Client: The target is the plasmid maintenance system killer protein from the Parcubacteria group.

Target sequence: MEISFKNEKLKKLCEDYHDLSREYGNKQAEKIMQRIRELQAFENLYDASKLPQLKLHPLKGNYSGCFAVNLIQPYRMIFEPLNGAVADYTTITKIKIIEPRTDYH

Starting minibinder: QFKFKKNTDKKLAKKLKKEIKKFIEKGPKSTEKEKQELLKLARKTFKGDPEAQDAFALKLKPIDFLSKSGFKGLSNDSLKDDVDDFFAAV

Predicted complex (target, then binder):
């Protein structure tokens, strides 16, 4: 999928392991970078839904319209779709990272 | 949400789990032949479950790239943890 970020600051943070590790710790930084690369390798959001370890699910409340995937528990990565329809994950091919790591539930 | 069929061969699943972890450990030394052998073992392990076969192939795709990448900050332990989580659903 095509991956973008909420803003340029977040993009640069997620591209620099040293800075990402300072912000979130070594283990979470490794998992964040792995998740981003995995999402880039998928054709669409339906591919992500096929992997049980991701626990892909839609969010409610403050993040309505967004999705979450697991990092190291209890943390999640949050992103929003930029195209397609939420009723058909095969149509979602562009996403924007909103929170590289959060404990939102 | 994807689920494995209950009749999955658990002995073959354990072997497949071990073999993909070995593939990760080889990193840049892993070969296309070894990748194809993992895919063959997955077809046997998930016989009659094409969704599980596809899910394994989708998991293996980024693993093959990432285990070979010299990507700073990515460890084989992070990849192996996800393998454990994938097979925990079996």
């Amino acid at each position: 999928m095509e991956i973008s970020f909420k803003n340029e600051k977040l993009k640069k943070l997620c591209e620099d392991y040293h800075d990402l590790s300072r912000e979130y710790g070594n283990k979470q930084a490794e998992k964040i970078m792995q998740r981003i690369r995995e999402l880039q390798a998928f054709e669409n959001l339906y591919d992500a839904s096929k992997l049980p370890q991701l626990k892909l699910h839609p969010l409610k409340g403050n993040y309505s319209g967004c999705f979450a995937v697991n990092l190291i528990q209890p943390y999640r990565m949050i992103f929003e779709p930029l195209n397609g329809a939420v009723a058909d994950y095969t149509t979602i091919t562009k996403i924007k990272i909103i929170e590289p790591r959060t404990d939102y539930h | 949400q994807f689920k494995f069929k209950k009749n999955t061969d658990k002995k073959l699943a354990k072997k497949l789990k071990k073999e993909i972890k070995k593939f990760i450990e080889k990193g840049p030394k892993s070969t296309e032949k070894e990748k194809q052998e993992l895919l063959k073992l997955a077809r046997k392990t998930f016989k009659g479950d094409p969704e599980a076969q596809d899910a394994f192939a989708l998991k293996l795709k980024p693993i093959d790239f990432l285990s070979k990448s010299g990507f700073k900050g990515l460890s084989n332990d992070s990849l192996k943890d996800d393998v454990d989580d994938f097979f925990a659903a079996v």

Consultant: All structures and binding outcomes here are computed predictions, and none comes from an experiment.

Client: What happens if the binder takes p.Lys59Met and p.Gly73His?

Consultant: The modelled interaction gets much stronger, and this mutant becomes the current lead. In binder helix 3, Lys59 paired with the target's Glu38 but sat close to its positive Arg35. Methionine gives up both the attraction and the repulsion while still touching target Leu51. In the binder's loop, His73 rests against target Tyr17, which glycine hardly reached. Either edit could account for the gain.

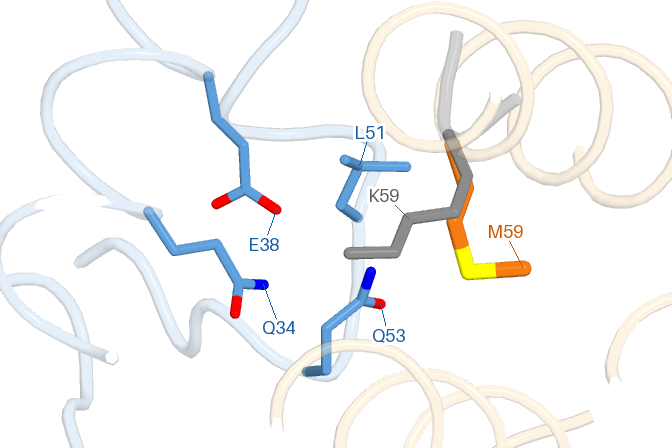
The p.Lys59Met edit, with the old side chain gray, the new one orange, and target Gln34, Glu38, Leu51 and Gln53 blue. Each close-up shows one of several predicted models, with close polar atoms joined by dashes; the text goes by what most predictions agree on, which may be fewer bonds.

Client: What about adding p.Pro62Leu and p.Leu79Asp?

Consultant: Predicted affinity is about the same, so neither is kept. In binder helix 3, Leu62 retains proline's contact with target Glu38 and also reaches Phe42. In helix 4, Asp79 hydrogen-bonds to target Gln34, where leucine simply leaned against it. The edits may be individually neutral or may cancel out.

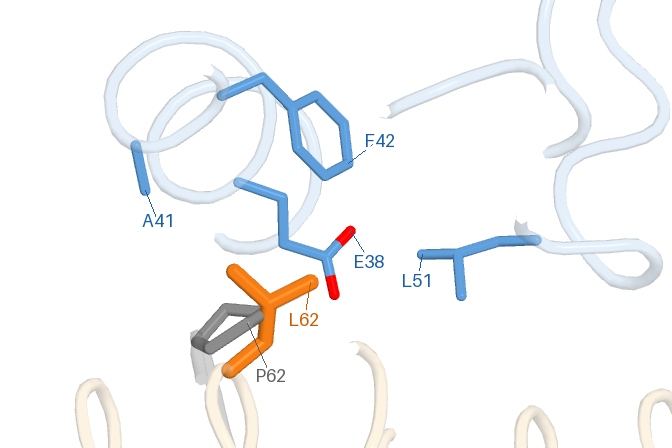
The p.Pro62Leu edit beside target Glu38, Ala41, Phe42 and Leu51.

Client: And p.Phe2Asn with p.Leu58Lys?

Consultant: This pair is predicted to destabilize the complex and is dropped. Phe2, in a binder loop, lay against target Lys50; asparagine finds no lasting partner, and binder Phe4 loses target Pro52. Lys58 in helix 3 still touches target Lys50 and turns leucine's contact with Asp47 into a salt bridge. That bridge apparently cannot replace the lost nonpolar surface.

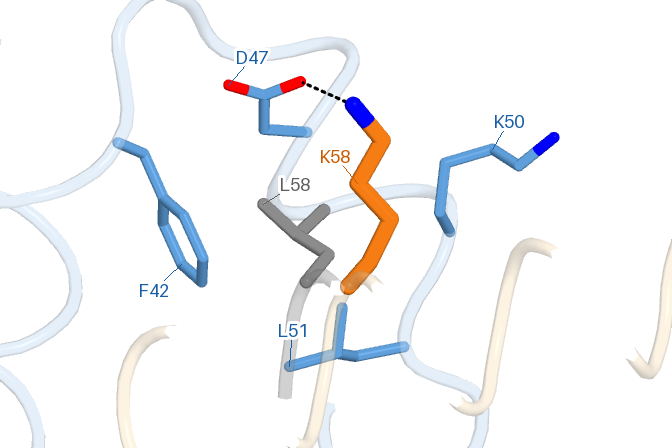
The p.Leu58Lys edit with target Phe42, Asp47, Lys50 and Leu51.

Client: How does p.His73Leu fare with p.Asp81Phe?

Consultant: Predicted affinity is lower, and the current lead stands. Binder Leu73 touches target Met33 instead of Tyr17. In helix 4, Asp81 only grazed target Lys31, whereas phenylalanine presses against Gln34 and Glu38. The binder shifts, and its Phe2, Phe4 and Leu58 lose contacts. The bulky ring may force that move, though its effect is not isolated.

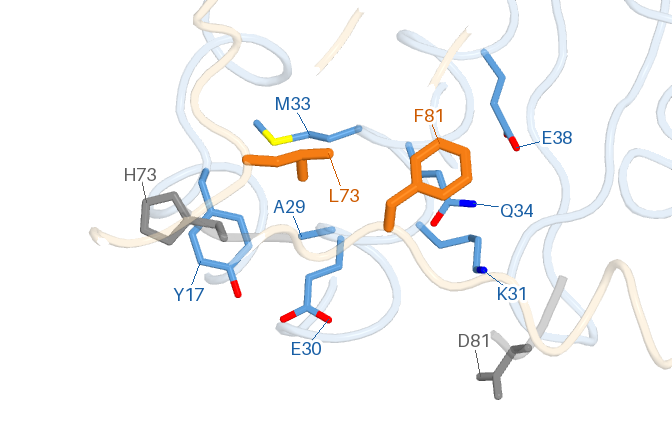
The p.His73Leu and p.Asp81Phe edits near target Tyr17, Lys31, Met33, Gln34 and Glu38.

Client: What does p.Leu66Ile do alone?

Consultant: The modelled interaction holds steady, so leucine stays. Either side chain in binder helix 3 lies along target Arg37, whose hydrocarbon stem presumably accepts both shapes.

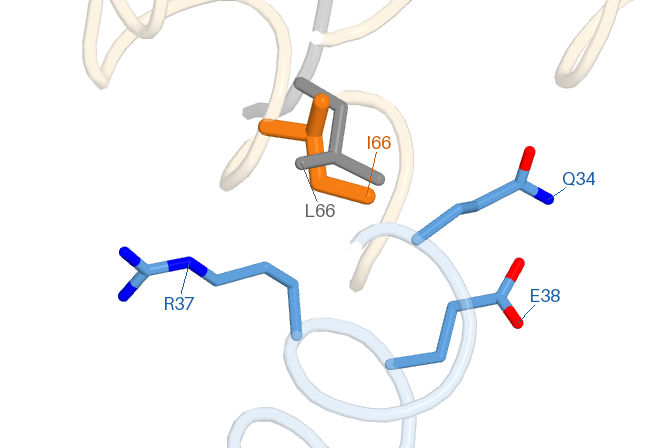
The p.Leu66Ile edit with target Gln34, Arg37 and Glu38.

Client: And reversing a charge with p.Asp85Arg?

Consultant: Predicted affinity hardly moves, and the edit is left out. Both residues touch target Gln53 from binder helix 4, suggesting that charge matters little there. New salt bridges from binder Asp54 to target Lys50 and binder Asp81 to target Lys31 bring no evident benefit.

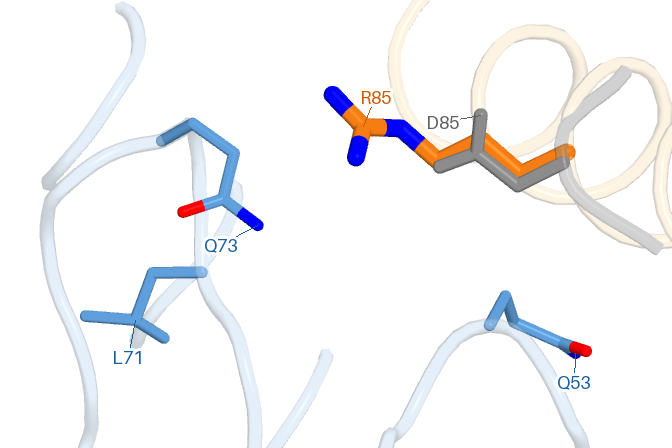
The p.Asp85Arg edit near target Gln53, Leu71 and Gln73.

Client: What comes of p.Pro62Ile?

Consultant: It is predicted to stabilize the complex and joins the current lead. Binder Ile62 keeps proline's contact with target Glu38 and adds Phe42. Binder Phe65 now meets target Ala41, and binder His73 meets target Met33. A larger nonpolar side chain plausibly fills this spot better, and removing proline may ease the helix. Leucine reached Phe42 too without a predicted gain, but p.Leu79Asp may have masked one.

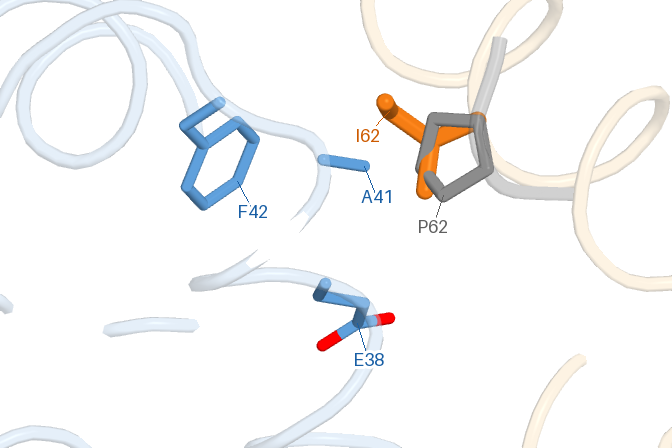
The p.Pro62Ile edit beside target Glu38, Ala41 and Phe42.

Client: How about p.Phe71Tyr together with p.Asp82Asn?

Consultant: The modelled interaction gets weaker, so both are discarded. Phe71 in the binder's loop covered target Met33, Gln34 and Arg37; tyrosine keeps only Met33. Asp82 in helix 4 formed salt bridges with target Lys31 and Arg35, despite the like charge of nearby Glu38. Neutral asparagine hydrogen-bonds to Arg35 and Glu38 instead. Either the lost bridges or the reduced ring contact could be responsible.

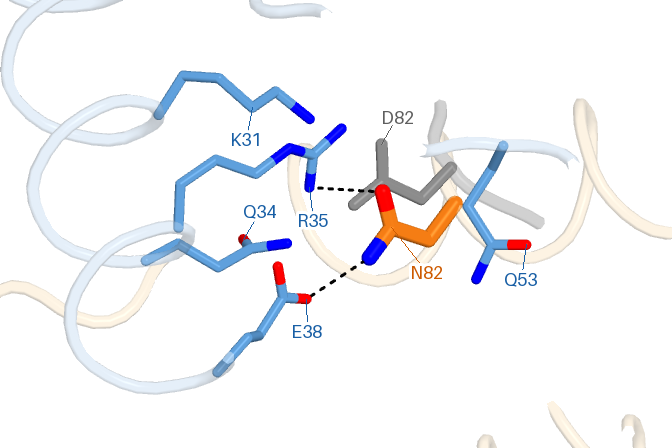
The p.Asp82Asn edit among target Lys31, Gln34, Arg35, Glu38 and Gln53.

Client: What if the binder takes p.Ile62Met?

Consultant: Predicted affinity stays level, and isoleucine remains. Binder Met62 still touches target Phe42 while trading Glu38 for Ala41. This patch seems to accept more than one nonpolar shape.

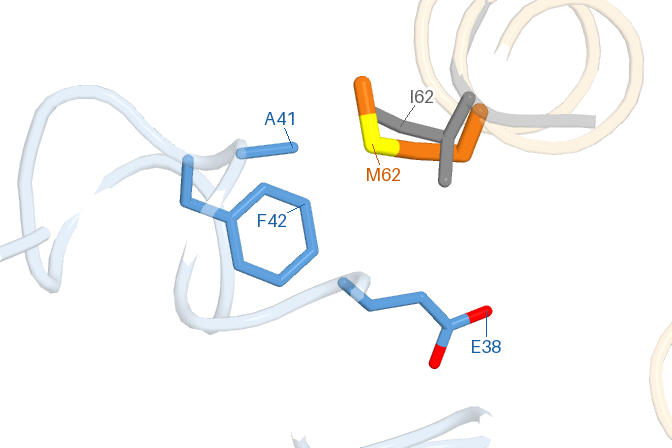
The p.Ile62Met edit with target Glu38, Ala41 and Phe42.

Client: And p.Leu79Thr?

Consultant: No real change is predicted, so it is not adopted. In the current lead, binder Leu79 only skims target Gln34, and threonine does likewise, so there is probably little to lose.

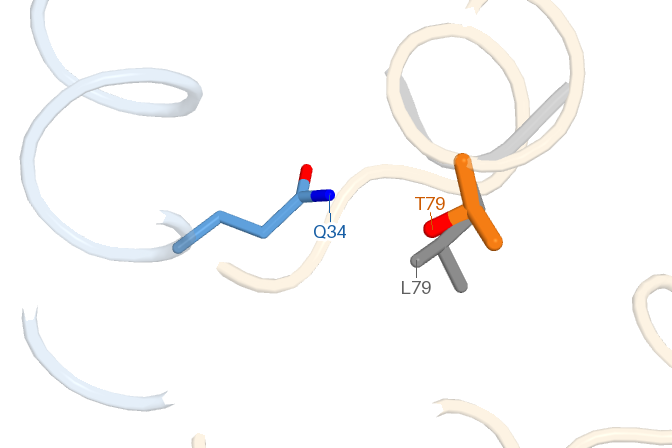
The p.Leu79Thr edit next to target Gln34.

Client: What about p.Ile62Met combined with p.Phe86Val?

Consultant: The modelled interaction is about as strong as before, and the current lead is unchanged. Binder Met62 adds target Ala41 and Leu51 to isoleucine's Glu38 and Phe42. In helix 4, Val86 keeps phenylalanine's contacts with target Pro52 and Gln53, so an aromatic ring seems dispensable there, at least alongside Met62.

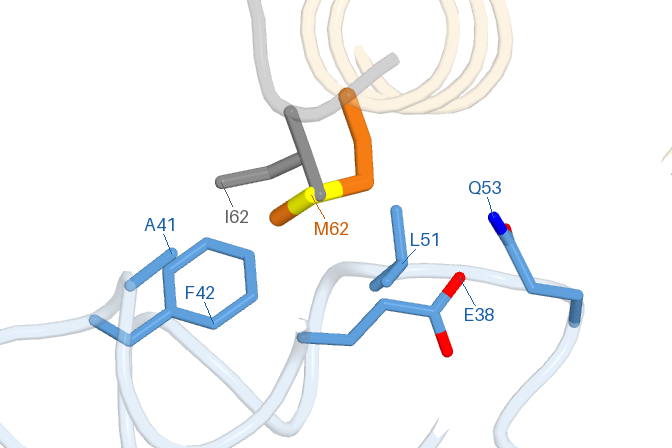
The p.Ile62Met edit amid target Glu38, Ala41, Phe42, Leu51 and Gln53.

Client: How does p.Leu66Ile behave now that Ile62 is present?

Consultant: Predicted affinity again shows no clear change, and leucine is retained. Binder residue 66 still rests on target Arg37. Added contacts elsewhere, including binder Phe2 with target Tyr46, make no apparent difference.

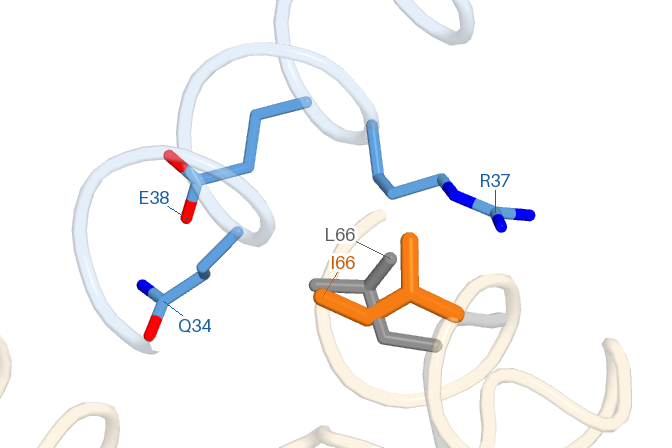
The p.Leu66Ile edit alongside target Gln34, Arg37 and Glu38.

Client: What follows from p.Phe65Ser and p.Ser78Asn?

Consultant: The pair is predicted to leave the complex about as stable, and neither is kept. In binder helix 3, Ser65 loses phenylalanine's contact with target Ala41. In helix 4, Asn78 gives up serine's side-chain hydrogen bonds to target Lys31 and Gln34, keeps the backbone bond to Lys31, and bonds to the backbone of Lys27. The new contacts may offset the losses.

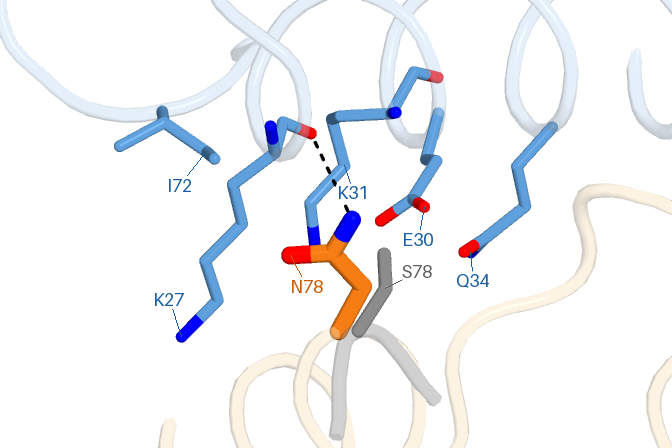
The p.Ser78Asn edit near target Lys27, Glu30, Lys31 and Gln34.

Client: And p.Leu66Asp with p.Ser69Tyr?

Consultant: Predicted affinity is lower, so the current lead stays. Both binder residues face target Arg37 from helix 3. Asp66 replaces leucine's nonpolar contact with a salt bridge, and Tyr69 makes a backbone hydrogen bond where serine scarcely reached. Binder Phe65 also loses target Ala41. Covering the arginine's stem may matter more than pairing its charge, but tyrosine's bulk could also be at fault.

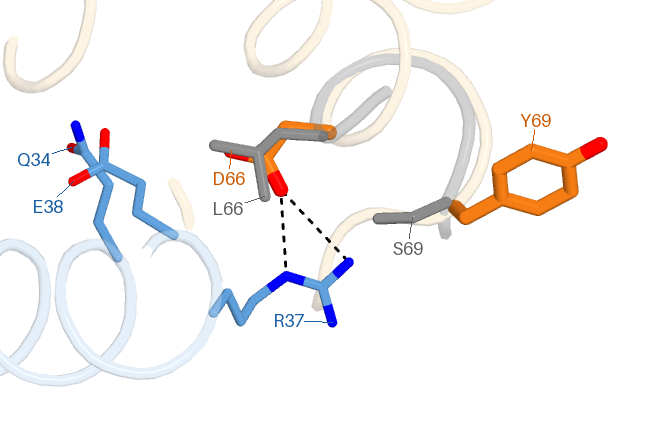
The p.Leu66Asp and p.Ser69Tyr edits by target Gln34, Arg37 and Glu38.

Client: What do p.Asp82Gln and p.Phe86Ser do?

Consultant: They are predicted to destabilize the complex greatly, and neither is carried forward. Binder Gln82 keeps aspartate's hydrogen bond to target Gln34 but loses the salt bridges to Lys31 and Arg35. Binder Ser86 hydrogen-bonds to target Gln53 but leaves Pro52, which both phenylalanine and valine covered. Helix 4 thus gives up a charged anchor and a nonpolar one together, and their shares cannot be separated.

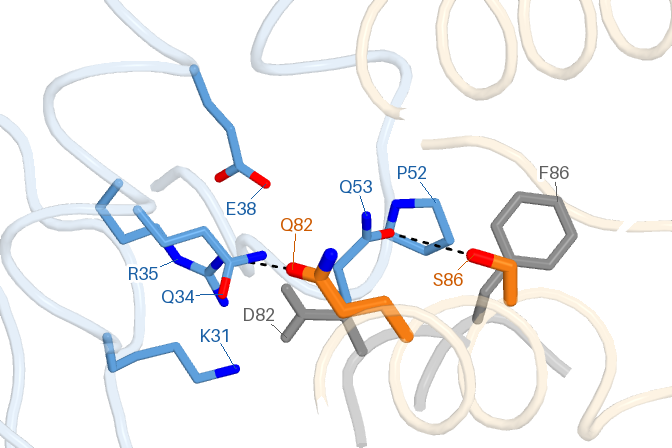
The p.Asp82Gln and p.Phe86Ser edits with target Lys31, Gln34, Arg35, Pro52 and Gln53.

Client: How about p.His73Met and p.Asp85Leu?

Consultant: The modelled interaction is essentially unchanged, so both are left out. Binder Met73 touches target Tyr17 and Met33 as histidine did, and binder Leu85 meets target Gln53 as aspartate did. Reaching Tyr17 may matter more than having a ring at 73.

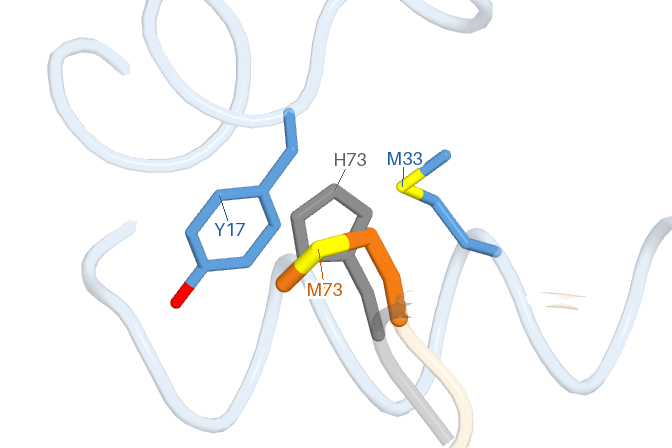
The p.His73Met edit beside target Tyr17 and Met33.

Client: Which design comes out best overall?

Consultant: The one carrying p.Lys59Met, p.Pro62Ile and p.Gly73His. Its predicted affinity is much higher than the starting binder's, and its interface is modelled with confidence.

Final sequence: QFKFKKNTDKKLAKKLKKEIKKFIEKGPKSTEKEKQELLKLARKTFKGDPEAQDAFALMLKIIDFLSKSGFKHLSNDSLKDDVDDFFAAV

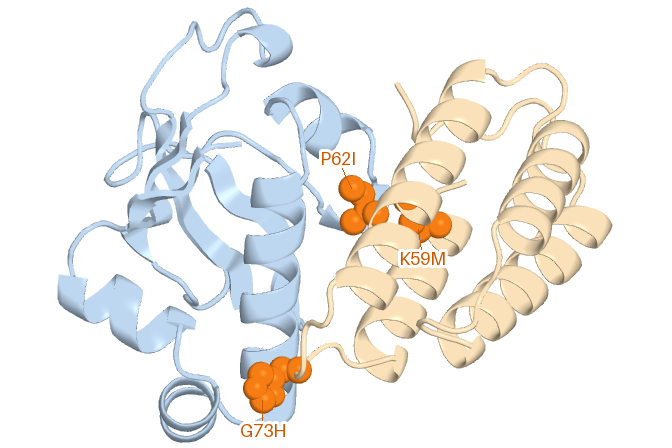
The final complex, with the target pale blue, the binder pale orange, and side chains that differ from the start as orange spheres.

Client: So what does this target want from a binder?

Consultant: The predictions favor nonpolar coverage around a charged anchor. The clearest evidence is at binder position 62, where isoleucine or methionine against target Phe42 is preferred to proline. Histidine or methionine at 73 reaches target Tyr17 and Met33. Met59 arrived with His73 but has no steady contact in the final model, so its role is uncertain.

Paired edits suggest keeping binder Asp82 for target Lys31 and Arg35, and Phe71 for target Met33, Gln34 and Arg37. They also favor binder Phe2 and Leu58 around target Lys50 and Pro52, leucine or isoleucine at 66 along target Arg37, and phenylalanine or valine at 86 over target Pro52. Binder positions 79 and 85 look tolerant.

The predictions argue against neutralizing binder Asp82, putting a bulky ring at 81, or trading the nonpolar side chains at 2, 58, 66 and 86 for polar ones, even when a new salt bridge or hydrogen bond forms.